# Side-chain choices in an antibody Fv against a Thiocystis violacea protein

The target was the uncharacterized 76.5 kDa protein in the phbC 3' region of Thiocystis violacea.

Target sequence, possibly a single domain: RILILEQDASHAKKIASLLATIGMETLVVDDPMKILARMQAFRPNLVLMDLYLPGATGSELTTIIRDHDDFYGIPILFLSQEADLDKQLAALKAGGDGFIKKPVSREALIAAVEYRM

Starting Fv, numbered sequentially along its heavy (H:) and light (L:) chains: VH: EVQLVESGGGLVQPGGSLRLSCTASGFTVSSNYMSWVRQAPGKGLEYIGYIHSGGSTDYASWANGRFTISKDNTKNTVDLQMNSLRAEDTAVYYCARDAMGYFYAFDIWGQGTLVTVSS VL: ALVMTQSPSSLSASVGDRVTITCQASQSISSYLAWYQQKPGKVPKLLIYAASTLQSGVPSRFSGSGYGTDFTLTISSLQPEDVATYYCQQSYSLPPEYTFGGGTKVEIK

The two are predicted to dock like this:
């Protein structure tokens, strides 16, 4: 089960469709405020998260998840256009488990997701 | 300076309606979550609901159906429409900025506007 | 529903005293707790978020601690300007179901 937080709704659908072709169940979260509610209902094995979301950052959400009794151990994989290495490192220091810079091939995205599962 | 100013409070009869407005300065409502919280005289704080930066809303279960939050990005305002008002809705109504980076705490509050529902 | 119980409901202390206020959640809220100060006739002001992180501009005599169900706000040396009602707020419940504690009124002897 993969939870997806992506700034661009059409890109989120493409990611969800790609992961579905390899048998993964996905849920796209369109309102970052509801991330914990969606995690409670969906029970993801991995979170795929953009650094930049409407009204929030992926680092802020990661800090929130890492402080949660039930979800603190769930793998968080960032997928973002952010090229600045210092900003990428800050995301990992917030508690992310990996960072994938866009653009990324379909095969590389699948491999990165499967490695963390 | 970051500031929130509520307006539109006043005296209203039970069953009536009232629209409150919150004007933001120093930041944009289009880039933030905005919430409404109320405080009955001499009582504690009670959460009402929020509006997402993209315009979607959600409400505490007690407020759902009677209260509607909306925004105007060009005026930089957030409104609270209150319908079917009751005496227990008498309170000071605050708008607040709801900040993810503060673990959903409210980092900026307005001065509040008093709504009195007389029976 | 998640209930936040604050204690004491009021207290009176001398300038310079150490003051402790507690907040208990009816179920675990991890570290999703904030503390607010509301001076008489004023609006609430955020003091502490994430149970223990001090908001910018808040005096260092304020501190927060706790995790799970039991949380404490401490004023290490009470000052006259600290006369206020203090509220805890949980943000663990599924939005928009945030709840506040009932408040603790702090006065000077």
């Amino acid at each position: 089960r993969i939870l997806i937080l992506e700034q661009d709704a059409s890109h989120a659908k493409k990611i969800a469709s790609l992961l579905a072709t390899i048998g993964m169940e996905t849920l796209v979260v369109d309102d970052p405020m509801k991330i914990l509610a969606r995690m409670q209902a969906f029970r993801p094995n991995l979170v795929l998260m953009d650094l930049y979301l409407p009204g929030a950052t992926g680092s802020e959400l990661t800090t929130i998840i890492r402080d949660h009794d039930d979800f603190y151990g769930i793998p968080i994989l960032f997928l973002s256009q952010e090229a600045d290495l210092d900003k990428q490192l800050a995301a990992l220091k917030a508690g992310g488990d990996g960072f994938i810079k866009k653009p990324v091939s379909r095969e590389a995205l699948i491999a990165a997701v499967e490695y963390r599962m | 300076e970051v500031q929130l100013v509520e307006s539109g409070g006043g005296l209203v009869q039970p069953g009536g309606s009232l629209r409150l407005s919150c004007t933001a300065s120093g930041f944009t409502v289009s880039s933030n979550y905005m919430s409404w919280v109320r405080q009955a005289p001499g009582k504690g704080l009670e959460y009402i609901g929020y509006i997402h930066s993209g315009g979607s809303t959600d409400y505490a279960s007690w407020a759902n159906g009677r209260f509607t939050i909306s925004k105007d990005n060009t005026k930089n305002t957030v409104d609270l429409q209150m319908n079917s008002l009751r005496a227990e809705d008498t309170a000071v109504y605050y708008c607040a900025r709801d900040a993810m980076g503060y673990f959903y705490a409210f980092d900026i509050w307005g001065q509040g506007t008093l709504v009195t529902v007389s029976s | 529903a998640l209930v936040m119980t604050q204690s004491p409901s009021s207290l009176s202390a001398s300038v310079g005293d150490r003051v402790t206020i507690t907040c208990q959640a009816s179920q675990s809220i991890s570290s999703y707790l904030a503390w607010y100060q509301q001076k008489p006739g004023k609006v609430p002001k955020l003091l502490i978020y994430a149970a223990s992180t001090l908001q910018s501009g808040v005096p260092s005599r304020f501190s927060g601690s706790g995790y799970g169900t039991d949380f404490t706000l401490t004023i290490s040396s009470l000052q006259p300007e600290d006369v206020a009602t203090y509220y805890c707020q949980q943000s663990y419940s599924l939005p928009p179901e945030y709840t506040f504690g009932g408040g603790t009124k702090v006065e000077i002897k």

Nothing was measured at the bench; all structures and effects on binding were computed predictions.

## CDR-H3 and CDR-L1 around target Ile64

The first variant carried H:Y104E in CDR-H3, and its predicted grip on the target loosened. H:Tyr104 had rested against target Met33 and Ile64, both hydrophobic. Glutamate probably suited that surface poorly, since burying a charge means stripping away its water. No reliable pose emerged, and the starting sequence remained the working design.

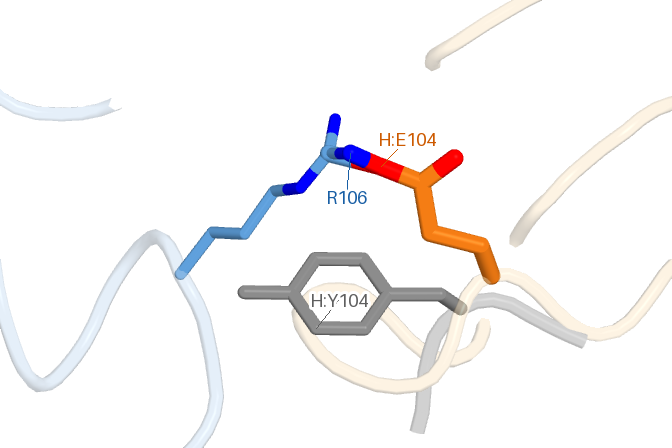
H:Y104E near target Arg106, with the old binder laid onto the new pose, the old side chain gray, the new one orange and target residues blue. Dashes in these pictures mark polar contacts in a single prediction; a bond that most other predictions lack is treated as absent in the text.

With L:Y32T in CDR-L1, the binder was predicted to underperform the working design. L:Tyr32 had touched target Leu36, Ile64, Asp67 and His68 and hydrogen-bonded to the Ile64 backbone. The variant could not be placed with confidence, but threonine was presumably too short to span that patch.

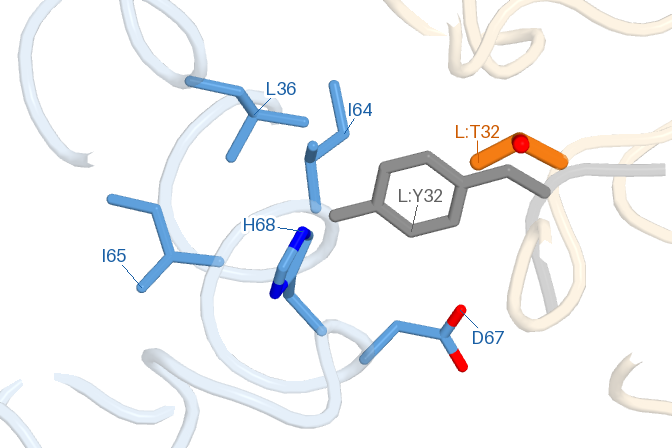
L:Y32T with target Leu36, Ile64, Ile65, Asp67 and His68.

With H:A99K in CDR-H3, computed binding came out stronger, and the mutation joined the working design. Neither alanine nor lysine made steady contact with the target. Elsewhere, L:Leu94 gained packing on target Leu36, while H:Met100 lost touch with target Ala56. An effect on loop shape or a longer-range attraction to the site's acidic residues was conceivable, but the contacts did not explain the gain.

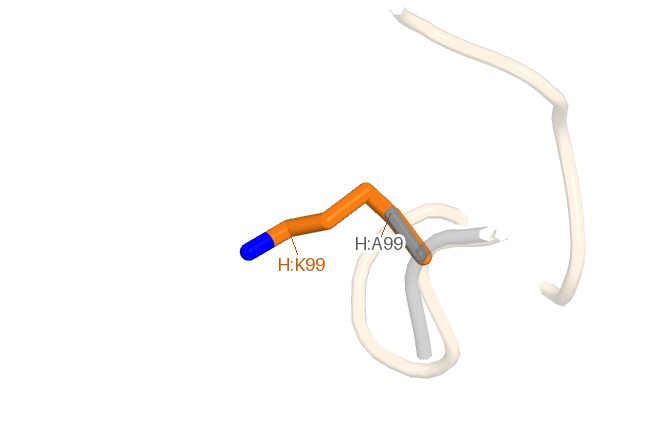
H:A99K, with no target residue close enough to be drawn.

Here's what H:F103T, further along CDR-H3, did to this binder: it sharply lowered predicted affinity. H:Phe103 had lain along a target helix, over Thr63, Ile64 and Asp67. A phenyl ring can cover neighboring helical turns in a way that a small, branched threonine probably could not, although the new pose was too uncertain to confirm this.

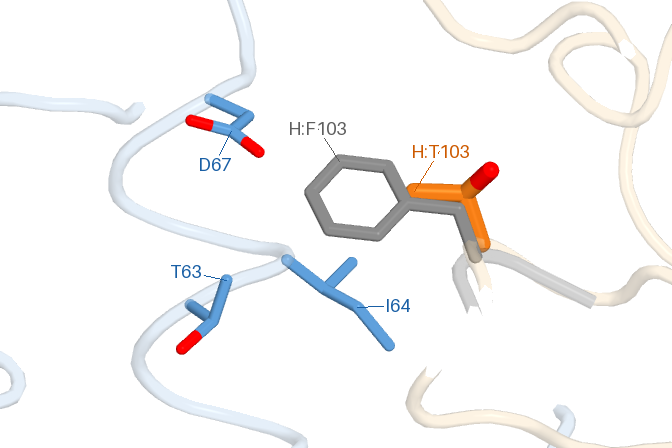
H:F103T with target Thr63, Ile64 and Asp67.

Against the working design, H:F103D lost heavily on modelled binding. It also gave no trustworthy pose. Besides removing the ring from target Ile64, it would have put a negative charge near target Asp67. Since neutral threonine had also fared badly, lost packing was the simpler shared explanation, and H:Phe103 stayed.

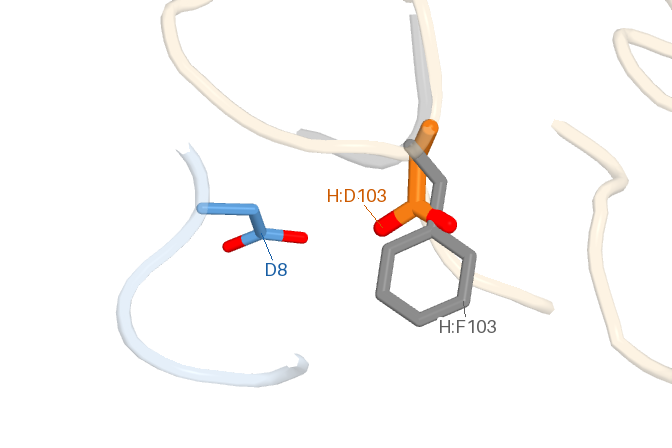
H:F103D near target Asp8, with the old binder laid onto the new pose.

Back in CDR-L1, the predicted grip of the L:Y32N variant loosened greatly. In the working design, the tyrosine packed against target Leu36, Ile64 and His68 and still bonded to the Ile64 backbone. Asparagine can form hydrogen bonds too, but it likely lacked both the reach and the broad nonpolar face. Its own contacts could not be assigned reliably.

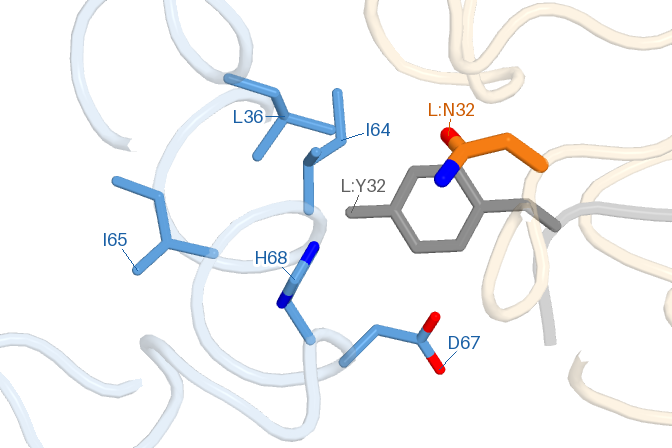
L:Y32N with target Leu36, Ile64, Ile65, Asp67 and His68.

## The flanks near target Asp31 and His68

With H:Y33W in CDR-H1, the binder fell far short of the working design in predicted binding. H:Tyr33 had hydrogen-bonded to target Asp31 and the Met33 backbone while packing against Met33 and Gly55. Tryptophan kept an aromatic surface but gave up the hydroxyl and added bulk. Either could have been responsible, and there was no dependable pose to distinguish them.

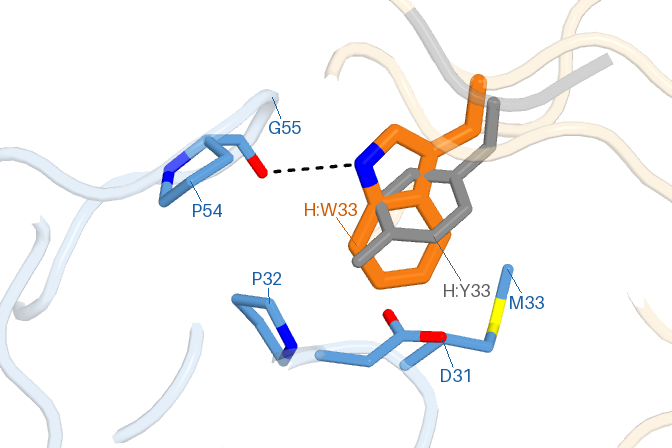
H:Y33W with target Asp31, Pro32, Met33, Pro54 and Gly55.

With H:H52Y in CDR-H2, modelled binding came out stronger than for the working design. Histidine had touched only target Asp31, whereas tyrosine also reached Pro32 and Pro54. Aromatic rings pack well against proline, so the longer side chain plausibly made better use of these target loops. The mutation was carried forward alongside H:A99K.

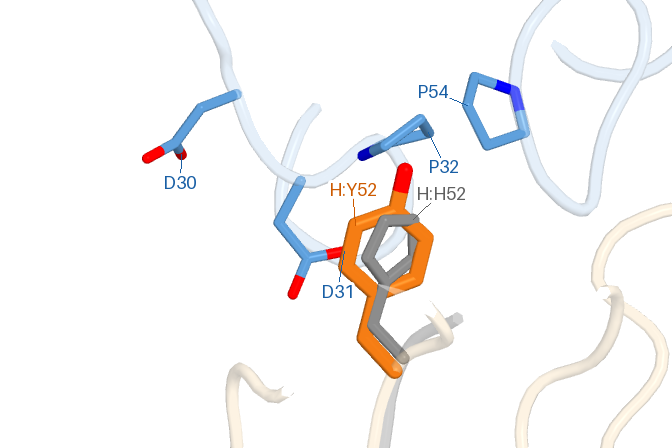
H:H52Y with target Asp30, Asp31, Pro32 and Pro54.

As for L:Y32D in CDR-L1, it cut expected affinity steeply. No credible pose showed what replaced the tyrosine's packing on target Leu36, Ile64 and His68, or its backbone hydrogen bond. Nearby target acids may have repelled aspartate, but threonine, asparagine and aspartate were all short and polar, which pointed to the missing ring and its reach. The tyrosine was kept.

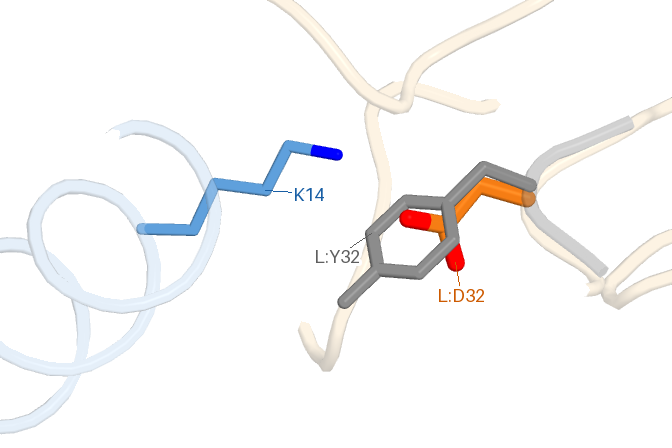
L:Y32D near target Lys14, with the old binder laid onto the new pose.

## The CDR3 loops around target Met33

Against the working design, H:M100F in CDR-H3 roughly tied on predicted binding. Methionine had packed against target Pro32, Met33, Ala56 and Leu61, and phenylalanine kept these and added Gly55. New hydrogen bonds joined the backbones of H:Gly101 and target Gly55, and linked L:Ser30 and L:Ser31 to target Asp67. However, H:Tyr52 lost its packing on target Asp31 and Pro32. The gains and losses may have cancelled, and the mutation was not adopted.

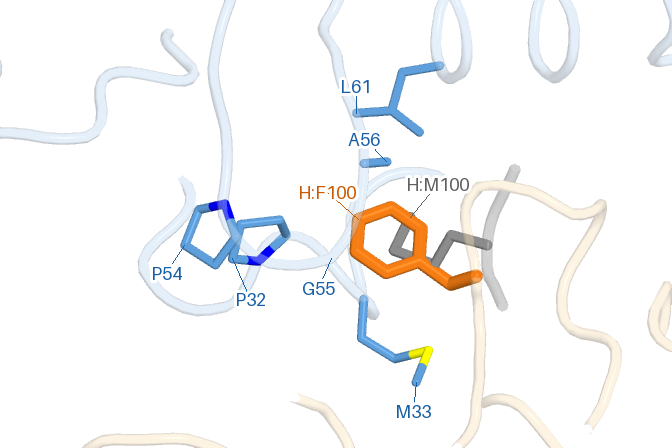
H:M100F with target Pro32, Met33, Pro54, Gly55, Ala56 and Leu61.

The modelled grip of the H:M100W variant tightened, making it the working design. Tryptophan retained methionine's partners, extended to target Leu53 and Gly55, and hydrogen-bonded to the Pro54 backbone. Elsewhere, H:Tyr104 gained a hydrogen bond to the target Met33 backbone, H:Asp58 packed against target Lys34, and L:Leu94 reached target Gln40. Because phenylalanine had only tied, an aromatic ring alone seemed insufficient. The likely difference was the larger indole, whose NH can donate to a backbone carbonyl.

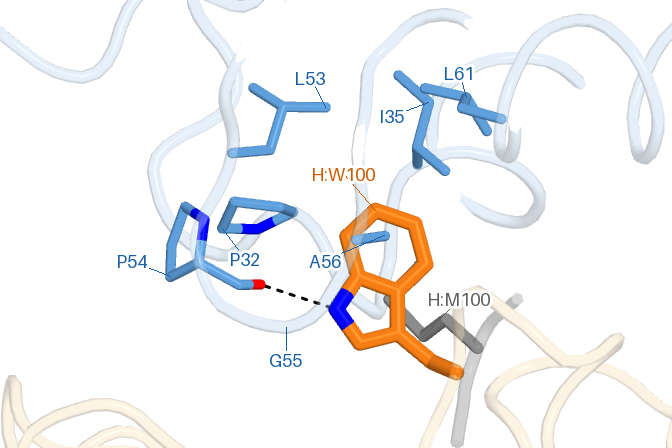
H:M100W with target Pro32, Ile35, Leu53, Pro54, Gly55, Ala56 and Leu61.

With H:Y104N in place, the binder was predicted to trail the working design by a wide margin. By then H:Tyr104 covered target Met33, Leu36 and Ile64 and bonded to the Met33 backbone; asparagine kept only the Met33 packing. H:Trp100 also lost its contact with target Leu53 and its bond to Pro54, and new contacts from H:Ser31, H:Tyr33 and H:Tyr50 apparently did not compensate. Together with the glutamate result, this suggested that the position needed a large ring, and that avoiding a charge was not enough.

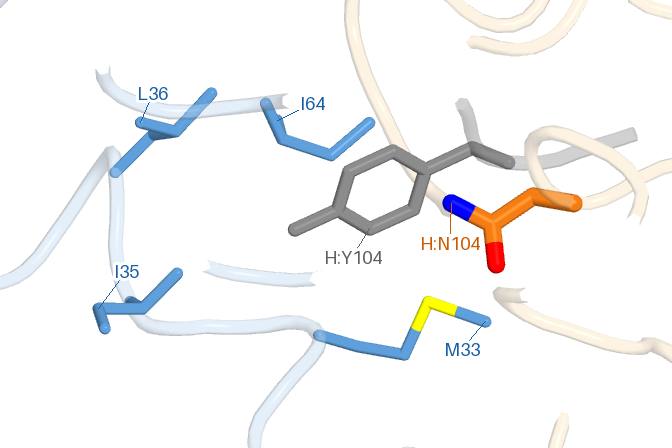
H:Y104N with target Met33, Ile35, Leu36 and Ile64.

With H:F103P next door, computed binding came out far weaker, and the pose was unreliable. Proline restricts the backbone and might have distorted CDR-H3. Like threonine and aspartate, though, it also removed the aromatic cover over target Thr63, Ile64 and Asp67, which could account for all of these results.

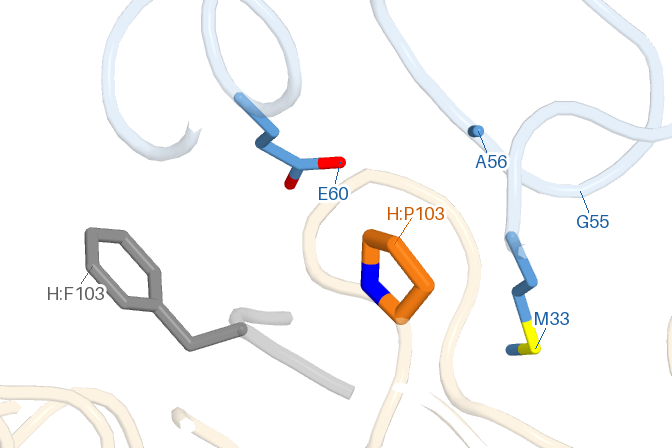
H:F103P with target Met33, Gly55, Ala56 and Glu60, the old binder laid onto the new pose.

Against the working design, L:Y98E in CDR-L3 lost badly on predicted binding. L:Tyr98 had packed against target Met33, while glutamate found no steady partner. H:Asp98 also lost target Met33, H:Trp100 lost target Pro32, and H:Asp58 stopped packing on target Lys34, although H:Ser31, H:Tyr50 and H:Tyr52 gained contacts. Such scattered changes suggested that the tyrosine also helped support the neighboring heavy-chain loops.

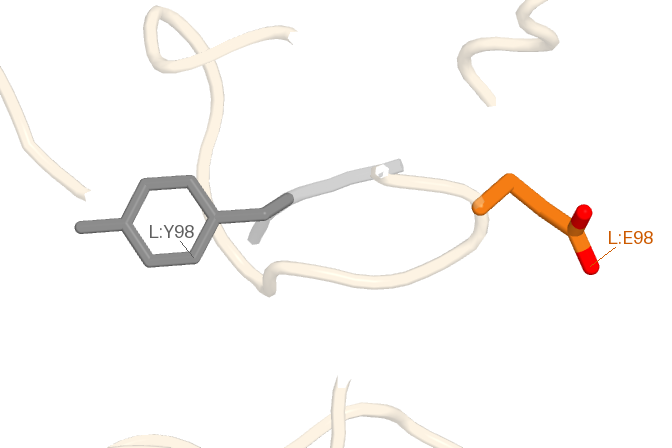
L:Y98E, with the old binder laid onto the new pose and no target residue close enough to be drawn.

## The interface as a whole

The best design combined H:A99K, H:H52Y and H:M100W. It was predicted to bind far better than the start, with moderate confidence in its modelled interface.

Final sequence: VH: EVQLVESGGGLVQPGGSLRLSCTASGFTVSSNYMSWVRQAPGKGLEYIGYIYSGGSTDYASWANGRFTISKDNTKNTVDLQMNSLRAEDTAVYYCARDKWGYFYAFDIWGQGTLVTVSS VL: ALVMTQSPSSLSASVGDRVTITCQASQSISSYLAWYQQKPGKVPKLLIYAASTLQSGVPSRFSGSGYGTDFTLTISSLQPEDVATYYCQQSYSLPPEYTFGGGTKVEIK

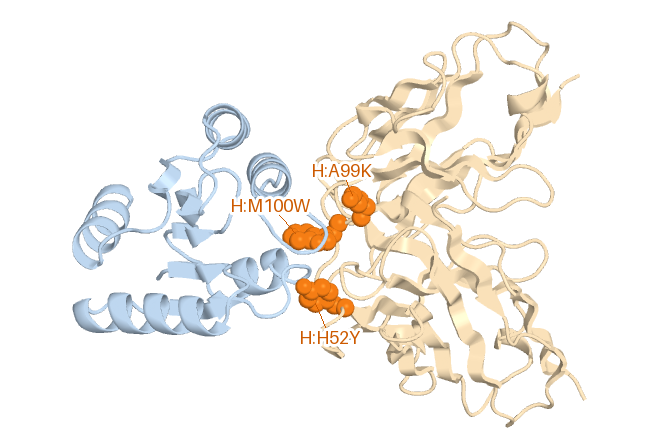
The whole final complex, with the target pale blue, the binder pale orange and the side chains that differ from the start as orange spheres.

The predictions favored aromatic cover over target Met33, Leu36 and Ile64, supplied by H:Phe103, H:Tyr104, L:Tyr32 and L:Tyr98. Beside the target loops, they preferred tryptophan at H:100 for its breadth and hydrogen bond, tyrosine at H:52 for its reach to target Pro54, and tyrosine over tryptophan at H:33. Lysine was favored over alanine at H:99, for reasons that remained unclear.

Polar contacts surrounded this core, though their contributions were not tested: H:Tyr50 and H:Ser56 bonded to target Asp31, H:Asp58 formed a salt bridge with target Lys34, and CDR-L1 serines bonded to target Asp67 and Asp69. The clearest thing to avoid, by these predictions, was trading a core aromatic for a small polar residue, an acid or, at H:103, proline. Extra bulk was favored only where it reached more of the target while preserving the existing hydrogen bonds.